# Mutating a minibinder against a GIY-YIG domain-containing protein

The target is a GIY-YIG domain-containing protein, with this sequence: MVKRYFPYKSDKAGKKFYIINNEDKKIYFGATGYEHFTEGHLDERRKLAYFSRHRNDKINDPNSSGFWSFRYLWLYPSYDQAYKKIIPILKLYHLV

The starting design is a 63-residue minibinder: QEYIKIYIYFFADGQIQVTHERLSAEELRGKTYTLIEGEVSLDEYRKPYDPDDPAYLRLLANQ

This is the structural model for those sequences.
Amino acid sequence: MVKRYFPYKSDKAGKKFYIINNEDKKIYFGATGYEHFTEGHLDERRKLAYFSRHRNDKINDPNSSGFWSFRYLWLYPSYDQAYKKIIPILKLYHLV
Amino acid sequence: QEYIKIYIYFFADGQIQVTHERLSAEELRGKTYTLIEGEVSLDEYRKPYDPDDPAYLRLLANQ
Repeated sequence: MVKRYFPYKSDKAGKKFYIINNEDKKIYFGATGYEHFTEGHLDERRKLAYFSRHRNDKINDPNSSGFWSFRYLWLYPSYDQAYKKIIPILKLYHLV
Repeated sequence: QEYIKIYIYFFADGQIQVTHERLSAEELRGKTYTLIEGEVSLDEYRKPYDPDDPAYLRLLANQ
């Protein structure tokens, strides 16, 4: 059974992950070929530069790729920590 | 090396706001939040790391 608002590894070339929203639509995020913060180097300079460049994206909309890229790929040091921080937000918005 | 200030506000409702100046007292009135402050290297700022934003693809043309 496929979970909604859960980051699955993408089977689409060019993207690392997707979630499935409440309309059963895939929202892809994380371009391949780019090192994201969560992937292990924990480069704070790149993280802060990413936040600066993307500050005006739709980072607060759980149905946008920006929300997931910001929180799942850049904000926290591991995928497990990232998703644990995202879950309360999804519950607040009544999406899970 | 040149740096600019970055401010990252984490609001109790789960919203995040990123700015290069502190939010005013008016903008923060009645809100519960935490704030992380940092500095952004202009060298790193000019290196686009996210091709999902078309505006940042144009920055590649200037490198």

All structures and outcomes here are computed predictions, and none has been checked by experiment.

1. The first design makes the mutation I6Y in the binder's first strand, where Ile6 rests against the target's Leu48, Phe51 and Ser52. Predicted affinity falls sharply, and the starting design remains the incumbent. The mutant cannot be placed on the target with confidence, so there are no new contacts to read. One possibility is that tyrosine's ring is too large for the space against this target helix.

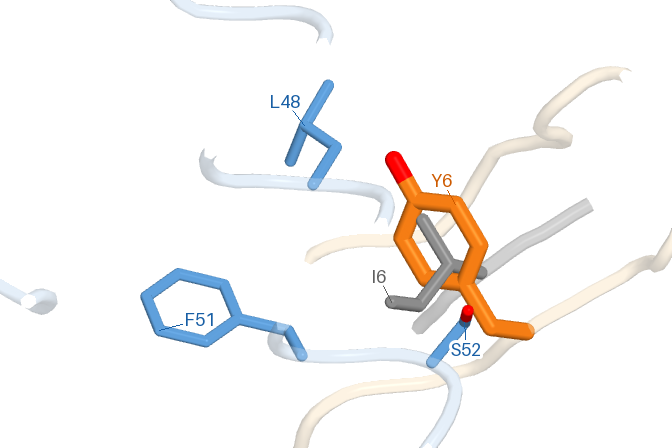
I6Y beside target Leu48, Phe51 and Ser52, with the old side chain in gray, the new one in orange and the target's residues in blue. The close-ups each come from a single predicted structure, whose polar contacts are dashed; the text counts only contacts that most of the models share.

2. Y49D changes a binder loop residue, Tyr49, that only grazes the target's Tyr34 and Arg53. The design ranks higher and becomes the incumbent. Asp49 makes just a light contact with Arg53, while elsewhere binder Ile16 gains target Phe70 and binder Ile6 loses target Leu48. A negative charge near an arginine may be more useful than a loosely placed ring, though so faint a contact does not establish the cause.

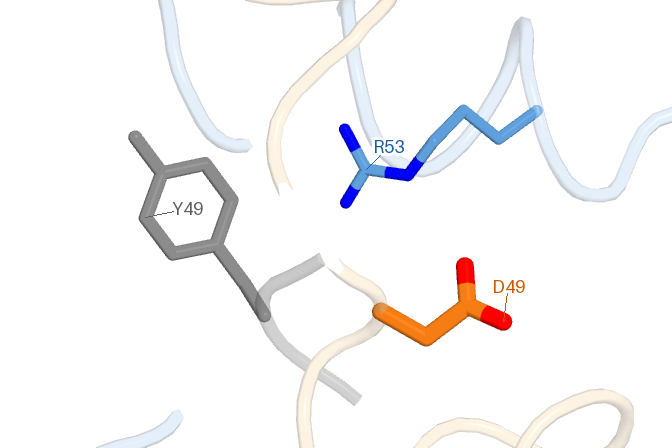
Y49D near target Arg53, with the old binder laid onto the new pose.

3. L57Q swaps a greasy side chain for a polar one in the binder's second helix, where Leu57 has no lasting contact with the target. The ranking holds level, and the incumbent stays. Gln57 also stays clear of the target, which probably explains the indifference. Binder Pro51 meets target Ala31 and binder Asp52 forms a salt bridge with target Lys15, but these bring no net gain.

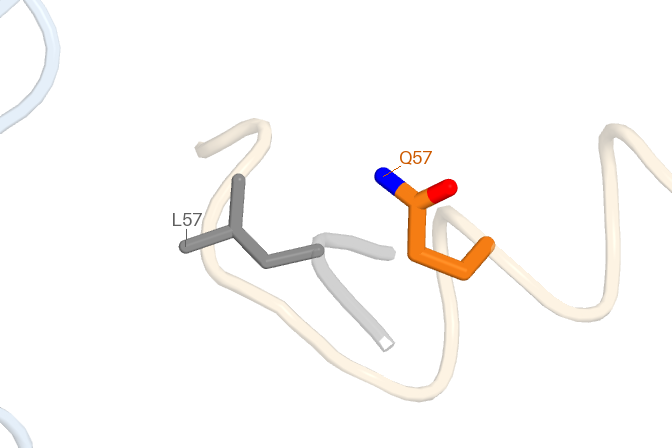
L57Q, with the old binder laid onto the new pose and no target residue close enough to draw.

4. In the binder's first strand, F10K replaces Phe10, whose ring lies against the target's Leu75. The mutation is predicted to diminish binding and is dropped. Lys10 finds no stable partner, and binder Ile16 loses target Phe70. New contacts from binder Ile6, Glu44 and Asp49 do not make up the difference. A flexible, charged side chain is probably a poor substitute for a ring that covers a hydrophobic leucine.

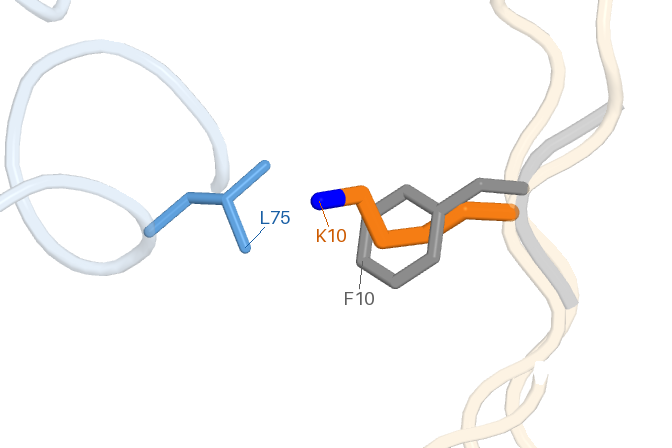
F10K beside target Leu75.

5. I16P alters the binder's second strand. The side chain of Ile16 touches the target's Ile59, Phe70 and Arg71, and its backbone hydrogen-bonds to target Asn60. This design ranks far lower, leaving the incumbent in place. No reliable bound arrangement emerges. Proline lacks a backbone NH and fits poorly into strands, so it may disrupt both the bond to Asn60 and the shape of the strand itself.

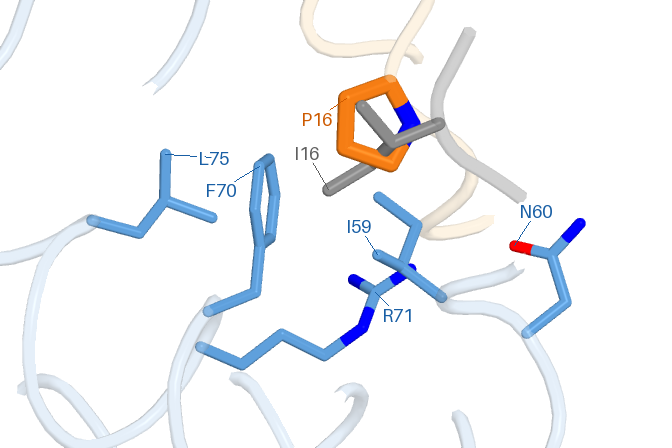
I16P with target Ile59, Asn60, Phe70, Arg71 and Leu75.

6. I16V shortens the same isoleucine by one carbon, where it meets target Ile59, Phe70 and Arg71 and bonds to Asn60. Predicted affinity is essentially unchanged, so Ile16 stays. Val16 gives up Arg71 but keeps Ile59, Phe70 and the backbone hydrogen bond. Valine is branched near the backbone like isoleucine and suits strands well, which seems enough to preserve the fit.

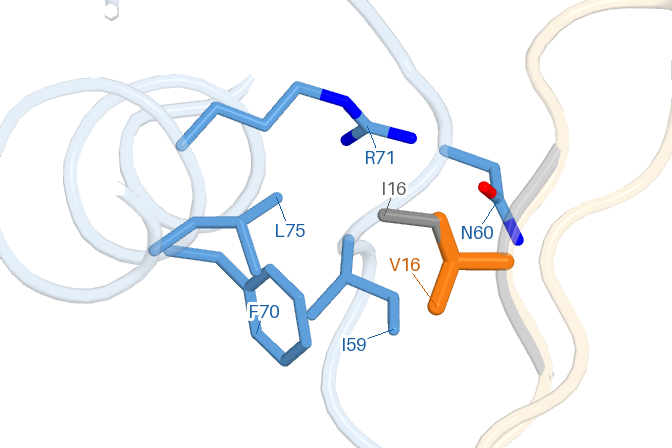
I16V among target Ile59, Asn60, Phe70, Arg71 and Leu75.

7. L57F puts an aromatic ring in place of binder Leu57, which lies away from the interface. The design ranks alongside the incumbent and is not kept. Phe57 makes no consistent target contact, although binder Gln15 picks up a hydrogen bond to target Asn60. With leucine, glutamine and phenylalanine all faring alike, this position appears to have little say in recognition.

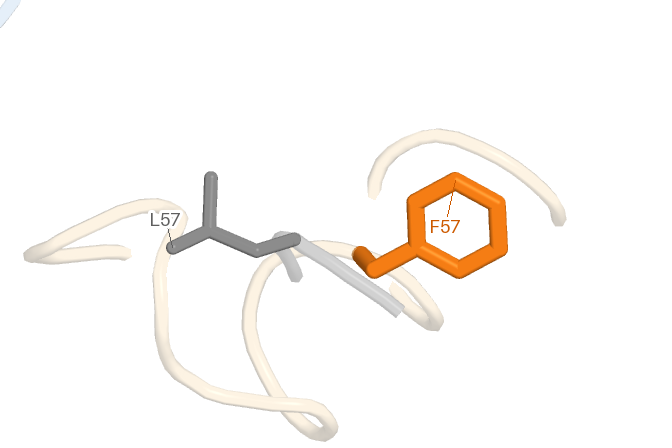
L57F, with the old binder laid onto the new pose and no target residue within drawing range.

8. With I16L, binder Ile16 becomes an isomer that branches farther from the backbone. Its partners going in are target Ile59, Phe70, Arg71 and Asn60. Modelled binding stays about the same, and the incumbent stands. Leu16 holds the backbone bond to Asn60 and the contact with Arg71, but loses Ile59 and Phe70. Since valine keeps the opposite side-chain contacts, a modest aliphatic residue on an intact backbone seems to matter more than any single one of them.

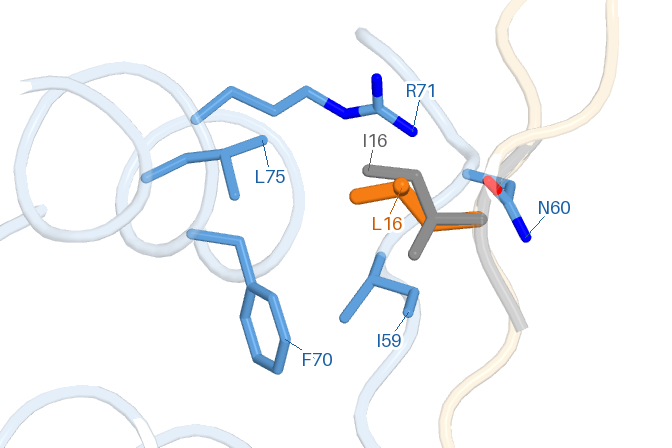
I16L surrounded by target Ile59, Asn60, Phe70, Arg71 and Leu75.

9. L59Y changes another residue of the binder's second helix, Leu59, which has no regular partner on the target. The ranking hardly moves, and the mutation is left behind. Tyr59 does not engage the target either, and binder Ile6 regains target Leu48 without evident benefit. The extra bulk and hydroxyl presumably have nothing to act on here.

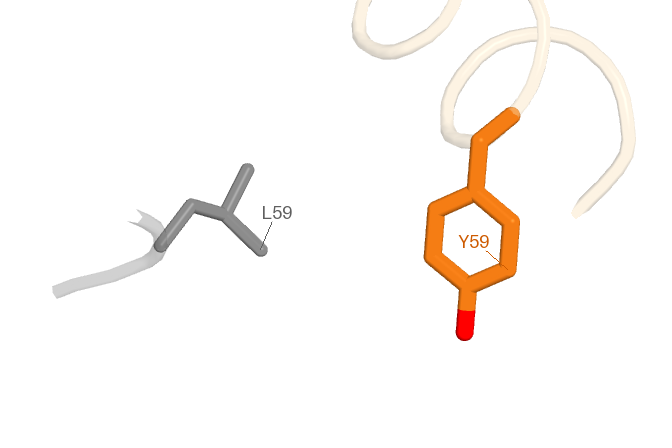
L59Y, with the old binder laid onto the new pose and no target residue near enough to show.

10. I8V trims binder Ile8, a first-strand residue that leans on the target's Phe51. Predicted affinity holds steady, and the incumbent keeps its isoleucine. Val8 only brushes Phe51. The looser contact may be affordable because binder Ile6 and Val18 also cover that ring.

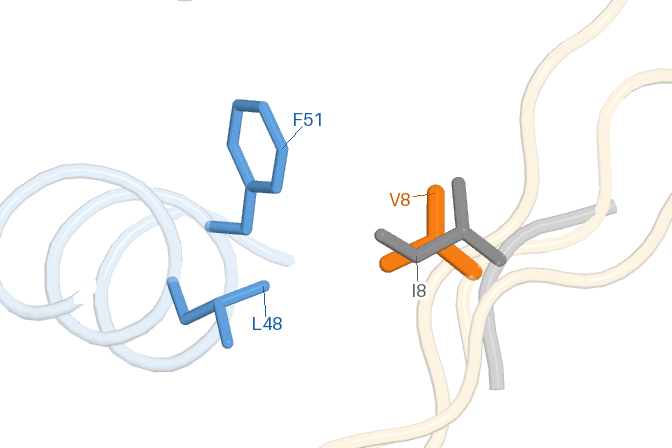
I8V near target Leu48 and Phe51.

11. G38S adds a small side chain to the binder's third strand, where Gly38 makes no sustained target contact. The mutation is predicted to boost binding, and this design takes over as the incumbent, carrying Y49D + G38S. Ser38 sits against target Leu48, and binder Asp49 gains a hydrogen bond to target His54. Serine may fill a small gap, and it may also steady the strand, since it allows less backbone freedom than glycine.

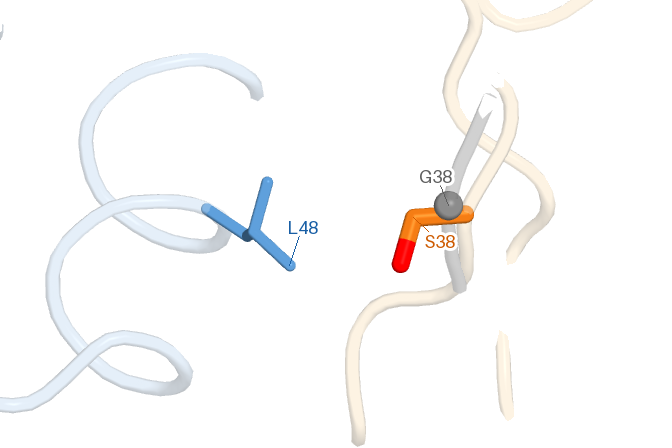
G38S beside target Leu48.

12. I6Y is now applied to the new incumbent, in which binder Ile6 contacts target Phe51 and Ser52. Predicted affinity drops steeply, and the mutation is discarded. Tyr6 keeps Ser52 but loses Phe51. Farther off, binder Val18 loses target Phe70, and the hydrogen bonds from binder His20 to target Ser52 and from binder Asp49 to target His54 disappear. Such scattered losses suggest that the ring pushes the binder out of position, consistent with its effect on the starting design.

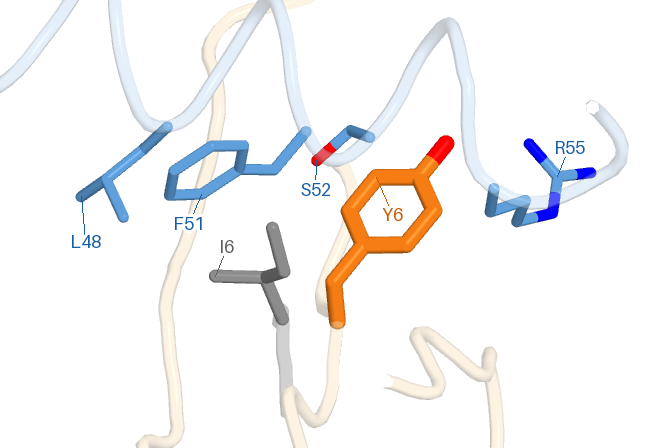
I6Y with target Leu48, Phe51, Ser52 and Arg55.

13. D49Y restores the binder's original tyrosine. In the incumbent, Asp49 lies against target Arg53 and Trp74, forms a salt bridge with Arg53 and hydrogen-bonds to His54. The design ranks much lower, so the aspartate stays. Tyr49 still touches Arg53 and Trp74, but the salt bridge and hydrogen bond are gone, as is the contact between binder Ala55 and target Arg53. This points to the carboxylate's polar interactions as the valuable part of the position.

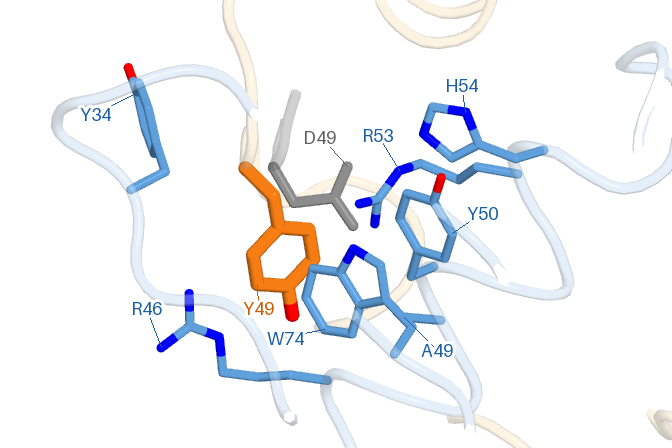
D49Y among target Tyr34, Arg46, Ala49, Tyr50, Arg53, His54 and Trp74.

14. E39H removes a negative charge from the binder's third strand, where Glu39 has only a glancing contact with target Leu48. The result is level with the incumbent, which is retained. His39 is just as marginal against Leu48. Binder Ser38 loses target Leu48 and binder Ala55 loses target Arg53 at no clear cost, which suggests that serine's earlier benefit may not rest on the Leu48 contact alone.

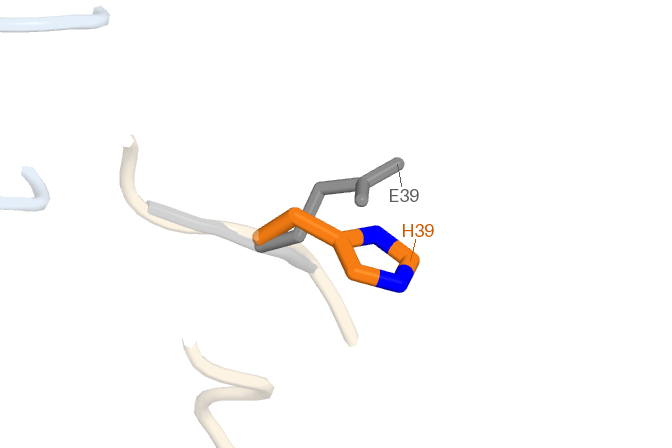
E39H, with no target residue close enough to draw.

15. D49I puts a branched hydrophobic residue in place of binder Asp49, the partner of target Arg53, His54 and Trp74. Predicted affinity falls a long way, and the incumbent is unchanged. Ile49 contacts target Tyr50, Arg53 and Trp74 but can make neither the salt bridge nor the side-chain hydrogen bond. Binder His20 also loses its hydrogen bond to target Ser52, and binder Glu44 its backbone bond to target Arg53. As with tyrosine, nonpolar contact seems unable to replace a well-placed charge.

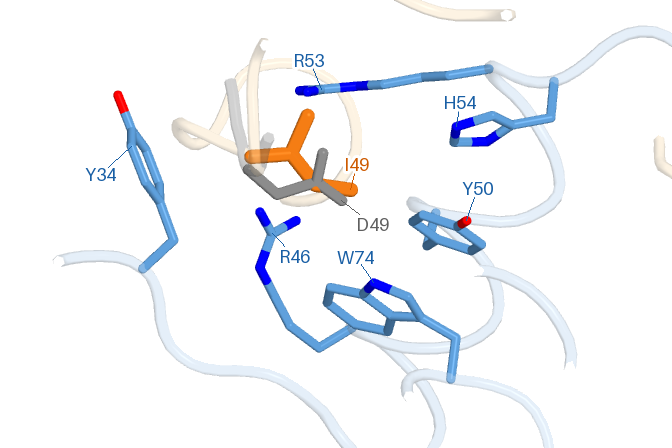
D49I with target Tyr34, Arg46, Tyr50, Arg53, His54 and Trp74.

16. Y56A removes the ring of Tyr56, a residue in the binder's second helix that just skims target Tyr34. Computed binding shows no real change, and the tyrosine is kept. Ala56 lightly touches target His54, while binder Val40 gains target Ser52. The ring apparently contributes little at this edge of the interface.

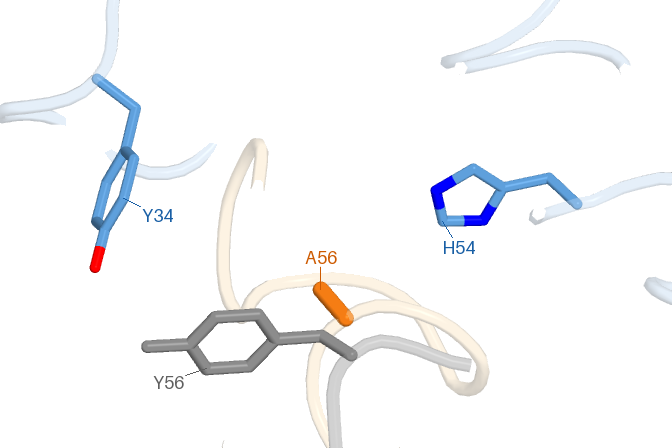
Y56A near target Tyr34 and His54.

17. I16Y brings an aromatic side chain to binder position 16, where isoleucine meets target Ile59, Phe70 and Arg71 and bonds to Asn60. The design ranks far below the incumbent and is set aside. Tyr16 preserves the backbone bond and the contacts with Phe70 and Arg71, but trades Ile59 for target Leu75. Binder Phe10 loses Leu75, and binder Ser38 and Ala55 lose target Leu48 and Arg53, respectively. The ring probably crowds out Phe10 and shifts the binder, in a space that accommodates valine, leucine and isoleucine.

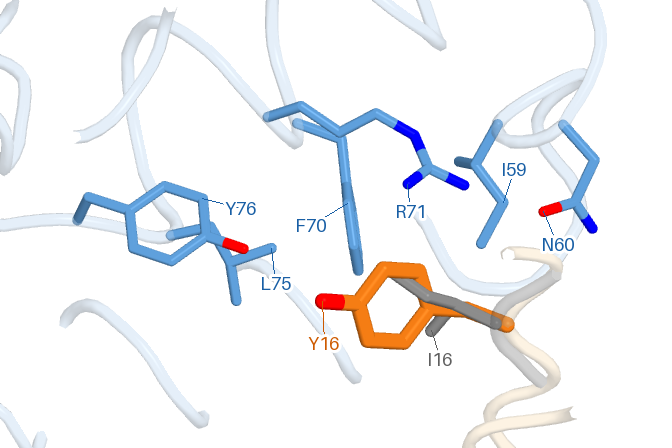
I16Y among target Ile59, Asn60, Phe70, Arg71, Leu75 and Tyr76.

The best design overall is that of paragraph 11, with Y49D + G38S. It ranks far higher than the starting design, and its interface is predicted with confidence. Its sequence is: QEYIKIYIYFFADGQIQVTHERLSAEELRGKTYTLIESEVSLDEYRKPDDPDDPAYLRLLANQ

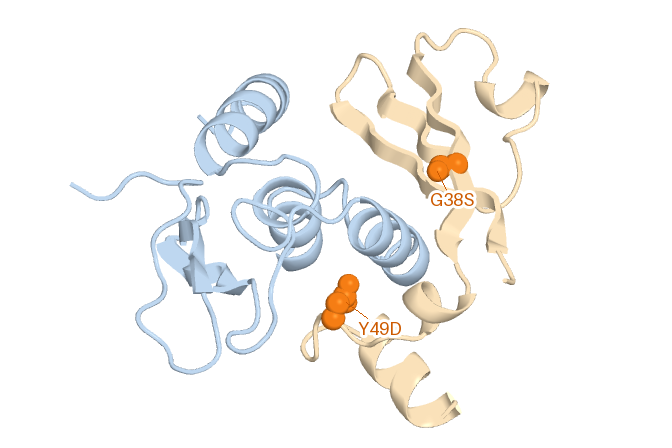
The final complex, with the target in pale blue, the binder in pale orange and the side chains that differ from the start as orange spheres.

The predictions favor a binder that pairs compact hydrophobic strand residues with a polar loop. On the strands, binder Ile6, Ile8 and Val18 cover target Phe51. Position 6 favors isoleucine over tyrosine, while position 8 tolerates valine. Binder position 16 does best with isoleucine, valine or leucine, each of which keeps the backbone hydrogen bond to target Asn60. Position 10 favors phenylalanine over lysine against target Leu75, and position 38, beside target Leu48, favors serine over glycine.

In the loop, the predictions favor aspartate at binder position 49, where it can pair with target Arg53 and hydrogen-bond to His54. The backbones of binder Glu44, Tyr45 and Lys47 also bond to that arginine, although these residues were not varied. The substitutions to avoid are tyrosine at binder position 6, lysine at 10, proline or tyrosine at 16, and tyrosine or isoleucine at 49. Binder positions 39, 56, 57 and 59 make little or no contact with the target, and the changes tried there leave predicted affinity about where it was.